Researcher: This site on a thioredoxin family protein from Chitinophagaceae mixes aromatic rings with charged and polar side chains. A nanobody has to cover the greasy parts without cutting the polar groups off from water and leaving them unpaired. We number each chain sequentially, with no antibody scheme.

The target is: MKYLVLLLVICSLQARGADTTKLYNPYANAEKDLAALMIRAKAERKHVLVQIGGNWCVWCYKFNAMLQTDSTLKRMLEGSYILYHLNYSKENRNEAMLSRIGFPQRFGFPVLVVLDSAGNRLHTQDNTLLQKGNGYDFEKVKSFLYNWSPVALQACNYKES

The starting nanobody is: QVQLVESGGGLVQAGGSLRLSCAASGLTFSDYATGWFRQAPGKEREFVAAIFYDGSTDYADSVKGRFTISRDNSKNTQYLQMNSLKPEDTAVYYCAAGRHGDPWRPSGYDYWGQGTQVTVSS

What does the interface look like?

Modeller: The structures and outcomes are all computed, not measured. The binder's CDR2 and CDR3 gather around target W56, which sits in a loop. CDR3 also reaches the target's helical W59 and loop residues Y88 and F109. Binder aspartates form salt bridges with target K22, K62, K90 and R93. Each variant is compared with the incumbent, the best design so far.

Researcher: Does A to V at position 33 cost us any predicted binding?

Modeller: No, it is predicted to gain binding. In CDR1, A33 has no consistent contact, whereas valine packs against target W56. The extra methyl groups probably fill space beside the indole ring. Binder D54 stops packing against target N55, but this variant becomes the incumbent.

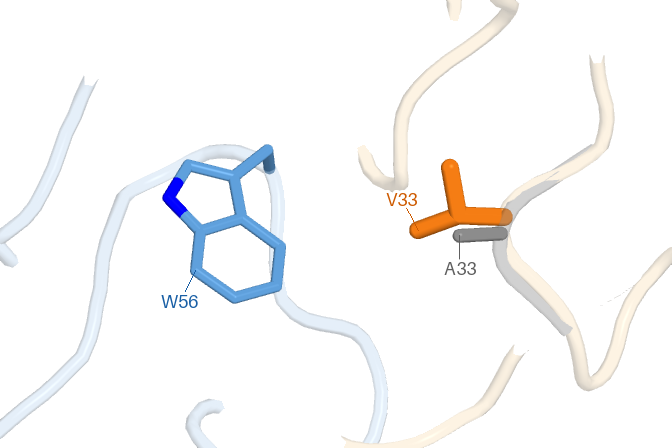
A to V at position 33 beside target W56, with the old side chain gray, the new one orange and target residues blue. Only one of the repeated predictions is pictured each time, with dashes for its possible hydrogen bonds; some don't hold up in repeat predictions, and the text doesn't count them.

Researcher: Is the variant with Y to R at position 32 predicted to be the better binder?

Modeller: No, it is predicted to be worse. This CDR1 tyrosine only grazes target V58, and arginine finds no lasting partner. Binder D31 also loses its salt bridge to target K62, so the ring may help position its neighbour. Tyrosine stays.

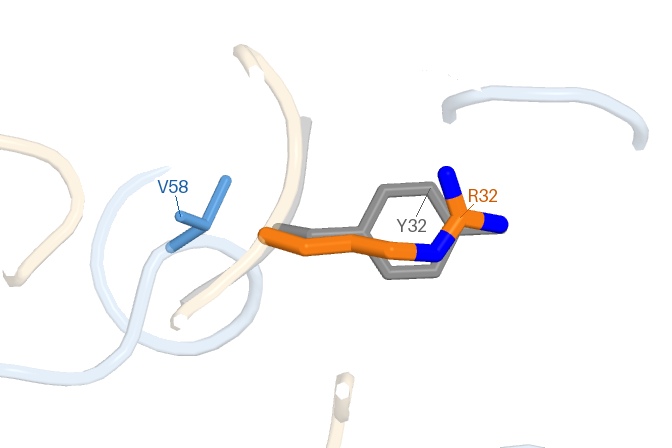
Y to R at position 32, with target V58.

Researcher: Would D to V at position 102 strengthen the modelled grip?

Modeller: No, it weakens the modelled grip greatly. In CDR3, D102 packs against and hydrogen bonds to target Y88, and forms a salt bridge with target R93. Valine packs against target W56, Y88 and F109 but can make neither polar bond. Binder Y53 also loses a backbone hydrogen bond to target W56. New contacts from binder D31 and R99 evidently don't compensate, and aspartate stays.

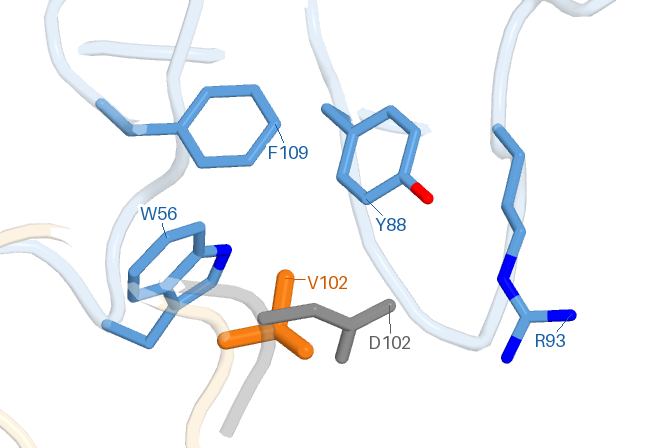
D to V at position 102, with target W56, Y88, R93 and F109.

Researcher: What do F to P at position 52 and P to F at position 103 together do to the predicted strength of the complex?

Modeller: They are predicted to weaken it. Both original residues, in CDR2 and CDR3 respectively, lie against target W56. P52 still does, but F103 hardly reaches it. The binder shifts, and its Y53 trades contacts with target W56, V58 and Y61 for one with N55, while its W104 picks up target R93. Neither substitution can be blamed alone, and both are dropped.

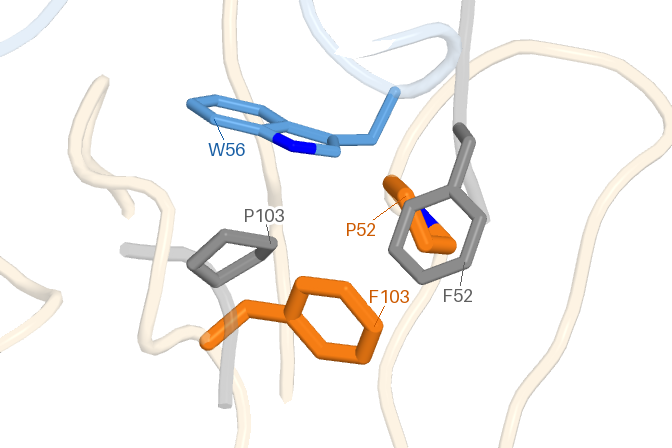
F to P at position 52 and P to F at position 103, around target W56.

Researcher: Identify the predicted impact of D to N at position 102.

Modeller: Predicted binding strength decreases. Asparagine only brushes target Y88 and F109, without the hydrogen bond to Y88 or the salt bridge to R93. Since it is nearly the same shape as aspartate, the negative charge seems to be what matters. The incumbent stands.

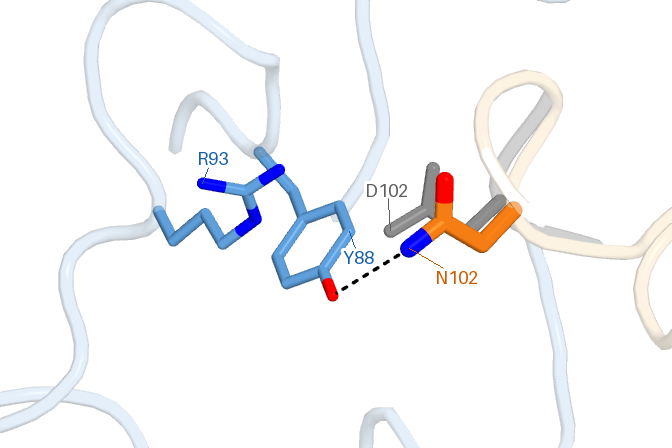
D to N at position 102, with target Y88 and R93.

Researcher: Does G to I at position 101 cost us anything in the model?

Modeller: Yes, a great deal of predicted binding is lost. This CDR3 glycine lightly touches target W56 and F109, and isoleucine adds only a faint contact with target G108. Those contacts don't explain the drop. Perhaps the loop needs a backbone shape that a branched residue resists. Glycine stays.

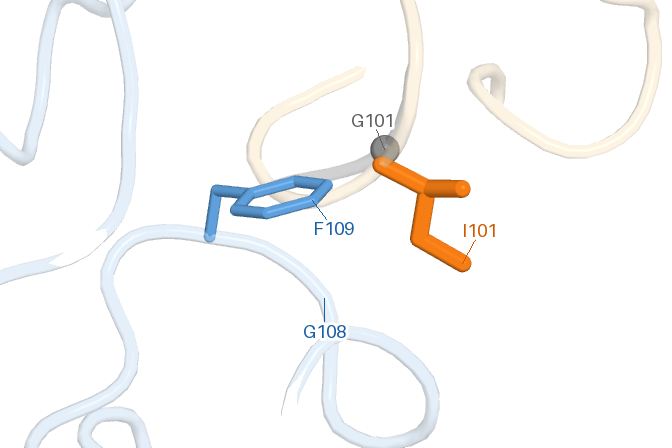
G to I at position 101, with target G108 and F109.

Researcher: Is the variant with D to N at position 31 and G to S at position 98 predicted to bind better?

Modeller: Yes, it is predicted to be better. In CDR1, D31 has a salt bridge to target K62. N31 instead hydrogen bonds to target K62 and N134, packs against N134, and makes a backbone hydrogen bond with target W59. An amide can both donate and accept, which may suit this polar patch. Position 98, in CDR3, has no stable contact either way, but serine could affect the loop, so the pair shares the credit. Both enter the incumbent.

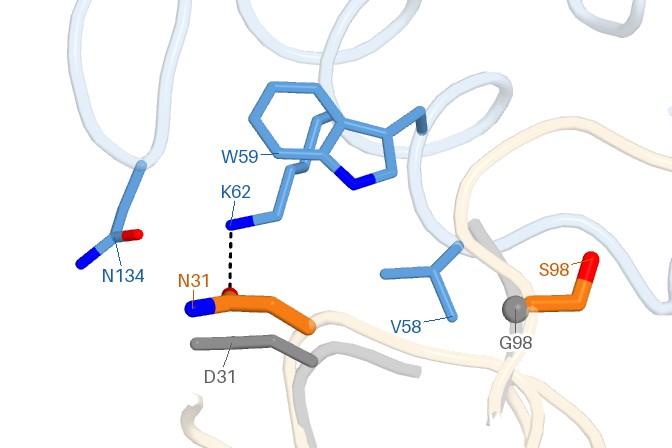
D to N at position 31 and G to S at position 98, with target V58, W59, K62 and N134.

Researcher: Would V to P at position 33 tighten the predicted grip?

Modeller: No, the predicted grip weakens. Proline packs against target W56 as valine does, and binder Y53 adds packing there. However, binder N31 loses its hydrogen bonds to target W59, K62 and N134. Proline's constrained backbone probably reshapes CDR1, so valine stays.

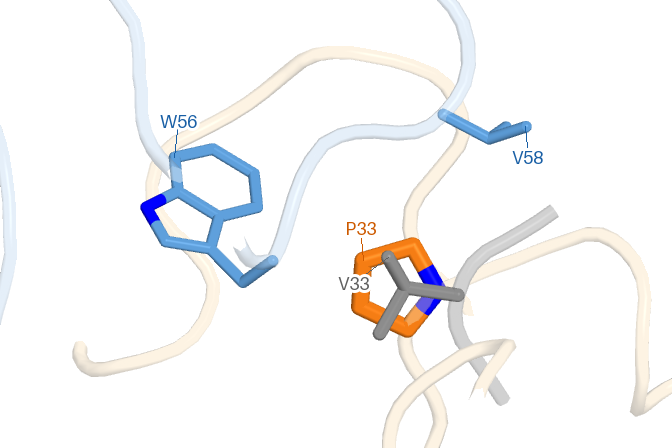
V to P at position 33, with target W56 and V58.

Researcher: What do F to Y at position 52 and W to K at position 104 do to the modelled complex?

Modeller: They weaken it severely in the prediction, and the binder has no reliable placement, so the new contacts are unknown. In the incumbent, both residues pack against target W56, and W104 in CDR3 also covers target S89 and K90. Lysine removes a broad ring and may bring positive charge near K90, while tyrosine adds a hydroxyl that could need a partner. Either might be responsible, and neither is kept.

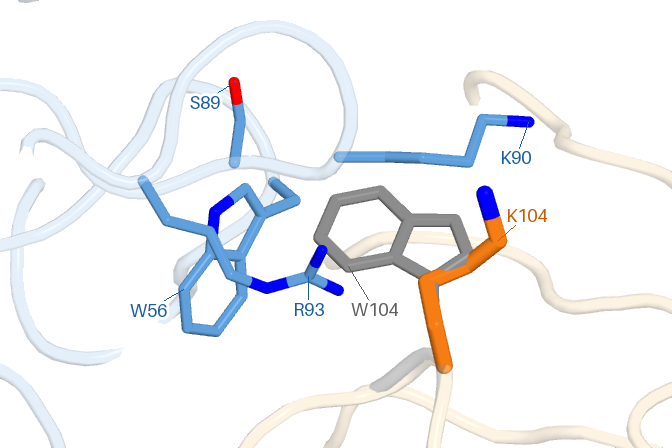
W to K at position 104, with the variant laid onto the earlier design's pose beside target W56, S89, K90 and R93.

Researcher: Identify the predicted effect of D to F at position 102.

Modeller: Predicted binding strength falls sharply. Phenylalanine packs against target Y88, S89 and R93 but gives up aspartate's hydrogen bond and salt bridge. Binder H100 gains a hydrogen bond to target Q131, yet binder N31 loses its bonds to target W59 and N134, and binder V33 leaves target W56. As with valine here, hydrophobic contact seems a poor substitute for the carboxylate, which stays.

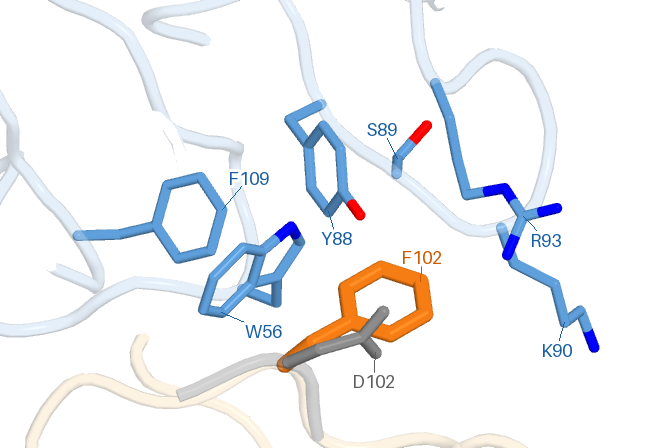
D to F at position 102, with target W56, Y88, S89, K90, R93 and F109.

Researcher: Does N to E at position 31 cost us predicted binding?

Modeller: Yes, predicted binding is lost. Glutamate forms a salt bridge with target K62 but lacks asparagine's links to target W59 and N134. Binder R99 also loses a hydrogen bond to target Q131. A short amide with several partners appears to fit better than a longer acid with one. N31 remains.

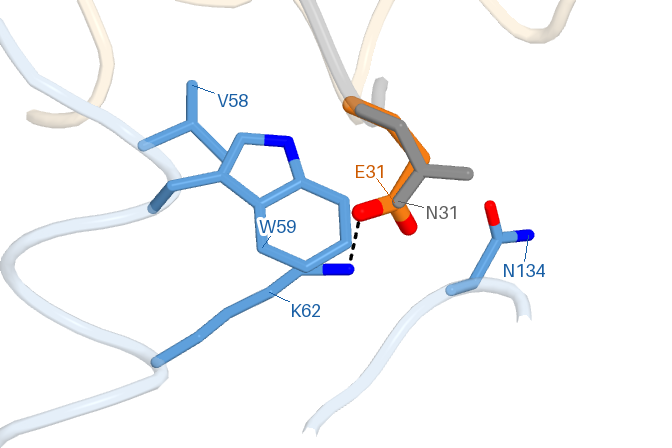
N to E at position 31, with target V58, W59, K62 and N134.

Researcher: Is the variant with Y to W at binder position 59 predicted to be the better binder?

Modeller: No, it is predicted to be comparable. Either ring at this CDR2 position only skims target K90, so the larger one probably has little to cover. The incumbent keeps tyrosine.

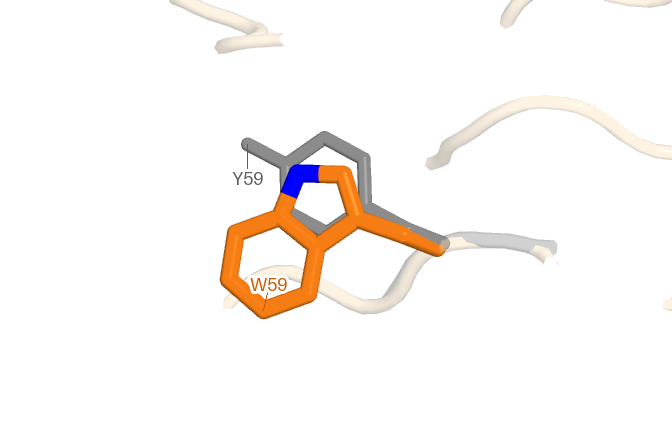
Y to W at binder position 59, with no target residue close enough to be drawn.

Researcher: Would Y to I at position 53 strengthen the computed grip?

Modeller: No, the computed grip is weaker. In CDR2, Y53 lies against the target's helical V58 and Y61 and shares a backbone hydrogen bond with target W56. Isoleucine keeps only V58, and binder N31 loses its hydrogen bonds. Binder D54 gains contact with target V58, and binder R105 with target R93 and E95, apparently to too little effect. The ring's reach probably helps seat the binder, and tyrosine stays.

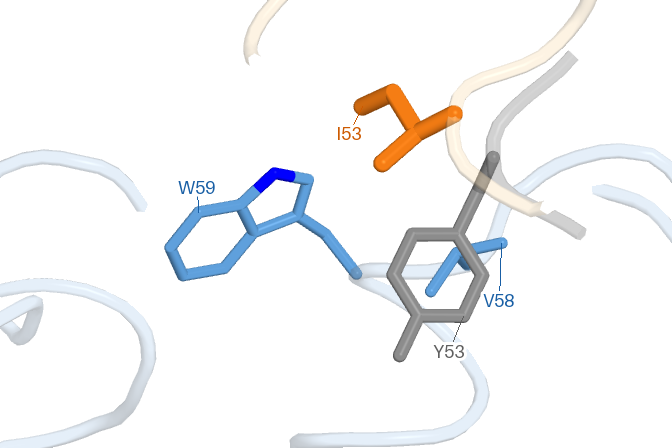
Y to I at position 53, with the old binder laid onto the new pose beside target V58 and W59.

Researcher: What does D to G at position 54 do to the predicted strength of the complex?

Modeller: It is predicted to strengthen it. This CDR2 aspartate has a salt bridge to target K22, and glycine has no persistent contact, so the contacts don't explain the gain. An exposed salt bridge can be worth little, and glycine may relax the turn, but that is conjecture. G54 joins the incumbent.

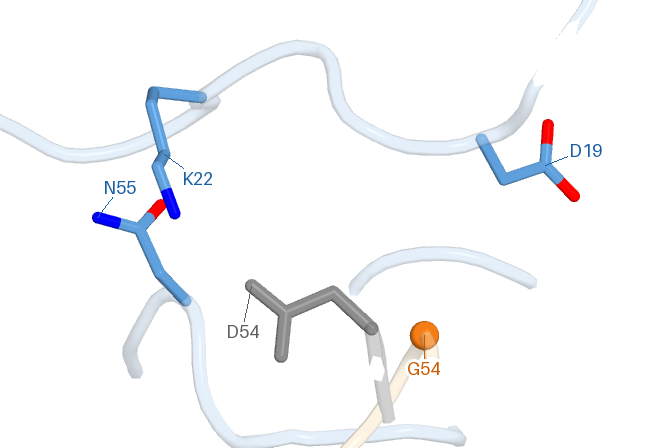
D to G at position 54, with target D19, K22 and N55.

Researcher: Identify the predicted impact of R to K at position 99 with R to D at position 105.

Modeller: Predicted binding strength is essentially unaffected. Both are in CDR3. Lysine keeps the packing against target W59 but loses arginine's hydrogen bonds to target Q131 and the G133 backbone. D105 removes a positive charge near target R93 without gaining a contact. The effects may cancel, or both may be small. The incumbent keeps both arginines.

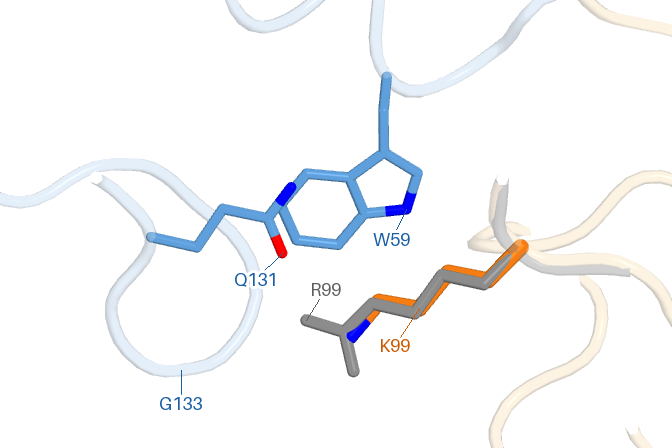
R to K at position 99, with target W59, Q131 and G133.

Researcher: Does P to L at position 103 cost us anything in predicted binding?

Modeller: Yes, the predicted loss is large, and the model cannot place the binder with confidence. Proline rests against target W56 and restricts the CDR3 backbone. Leucine is also hydrophobic, so the compact, rigid ring may be what counts, consistent with the earlier variant containing F103. Proline stays.

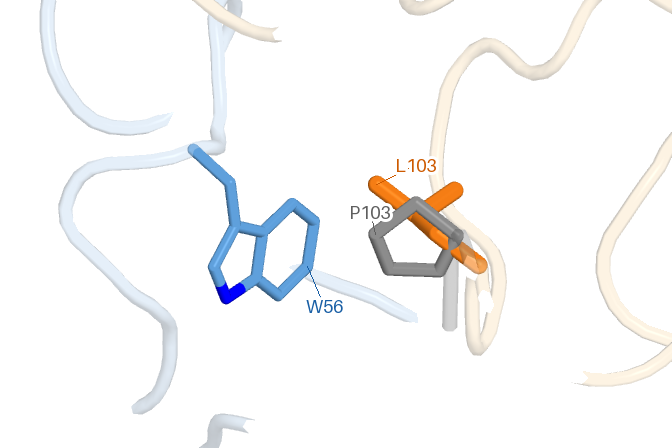
P to L at position 103, with target W56.

Researcher: Which design is best overall?

Modeller: The incumbent carrying D to N at position 31, A to V at position 33, D to G at position 54 and G to S at position 98. It is predicted to bind far better than the start, with a confidently modelled interface.

Its sequence is: QVQLVESGGGLVQAGGSLRLSCAASGLTFSNYVTGWFRQAPGKEREFVAAIFYGGSTDYADSVKGRFTISRDNSKNTQYLQMNSLKPEDTAVYYCAASRHGDPWRPSGYDYWGQGTQVTVSS

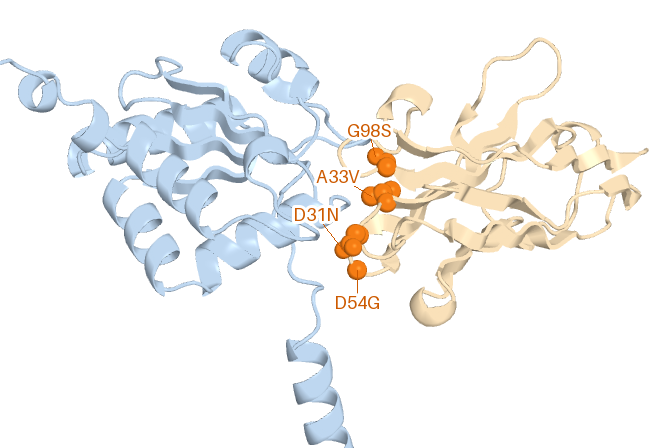
The whole final complex, with the target pale blue, the binder pale orange and side chains that differ from the start as orange spheres.

Researcher: What does this target want from a binder?

Modeller: The predictions favor a close hydrophobic enclosure for target W56, built from binder V33, F52, P103 and W104. They favor an aspartate at binder position 102 facing target Y88 and R93, an aromatic ring at 53 across target V58 and Y61, and a short amide at 31, alongside S98, reaching target W59, K62 and N134. Binder R99 and H100 cover target W59, with H100 also bonding to the target F109 backbone, and binder D58 pairs with target K90, though H100 and D58 are never varied.

Glycine is favored at binder positions 54 and 101. The predictions argue against neutral replacements at 102, larger hydrophobic residues at 103, arginine at 32 and proline at 33. They also suggest judging each salt bridge separately: the one from binder position 102 looks central, while those from 31 and 54 appear dispensable.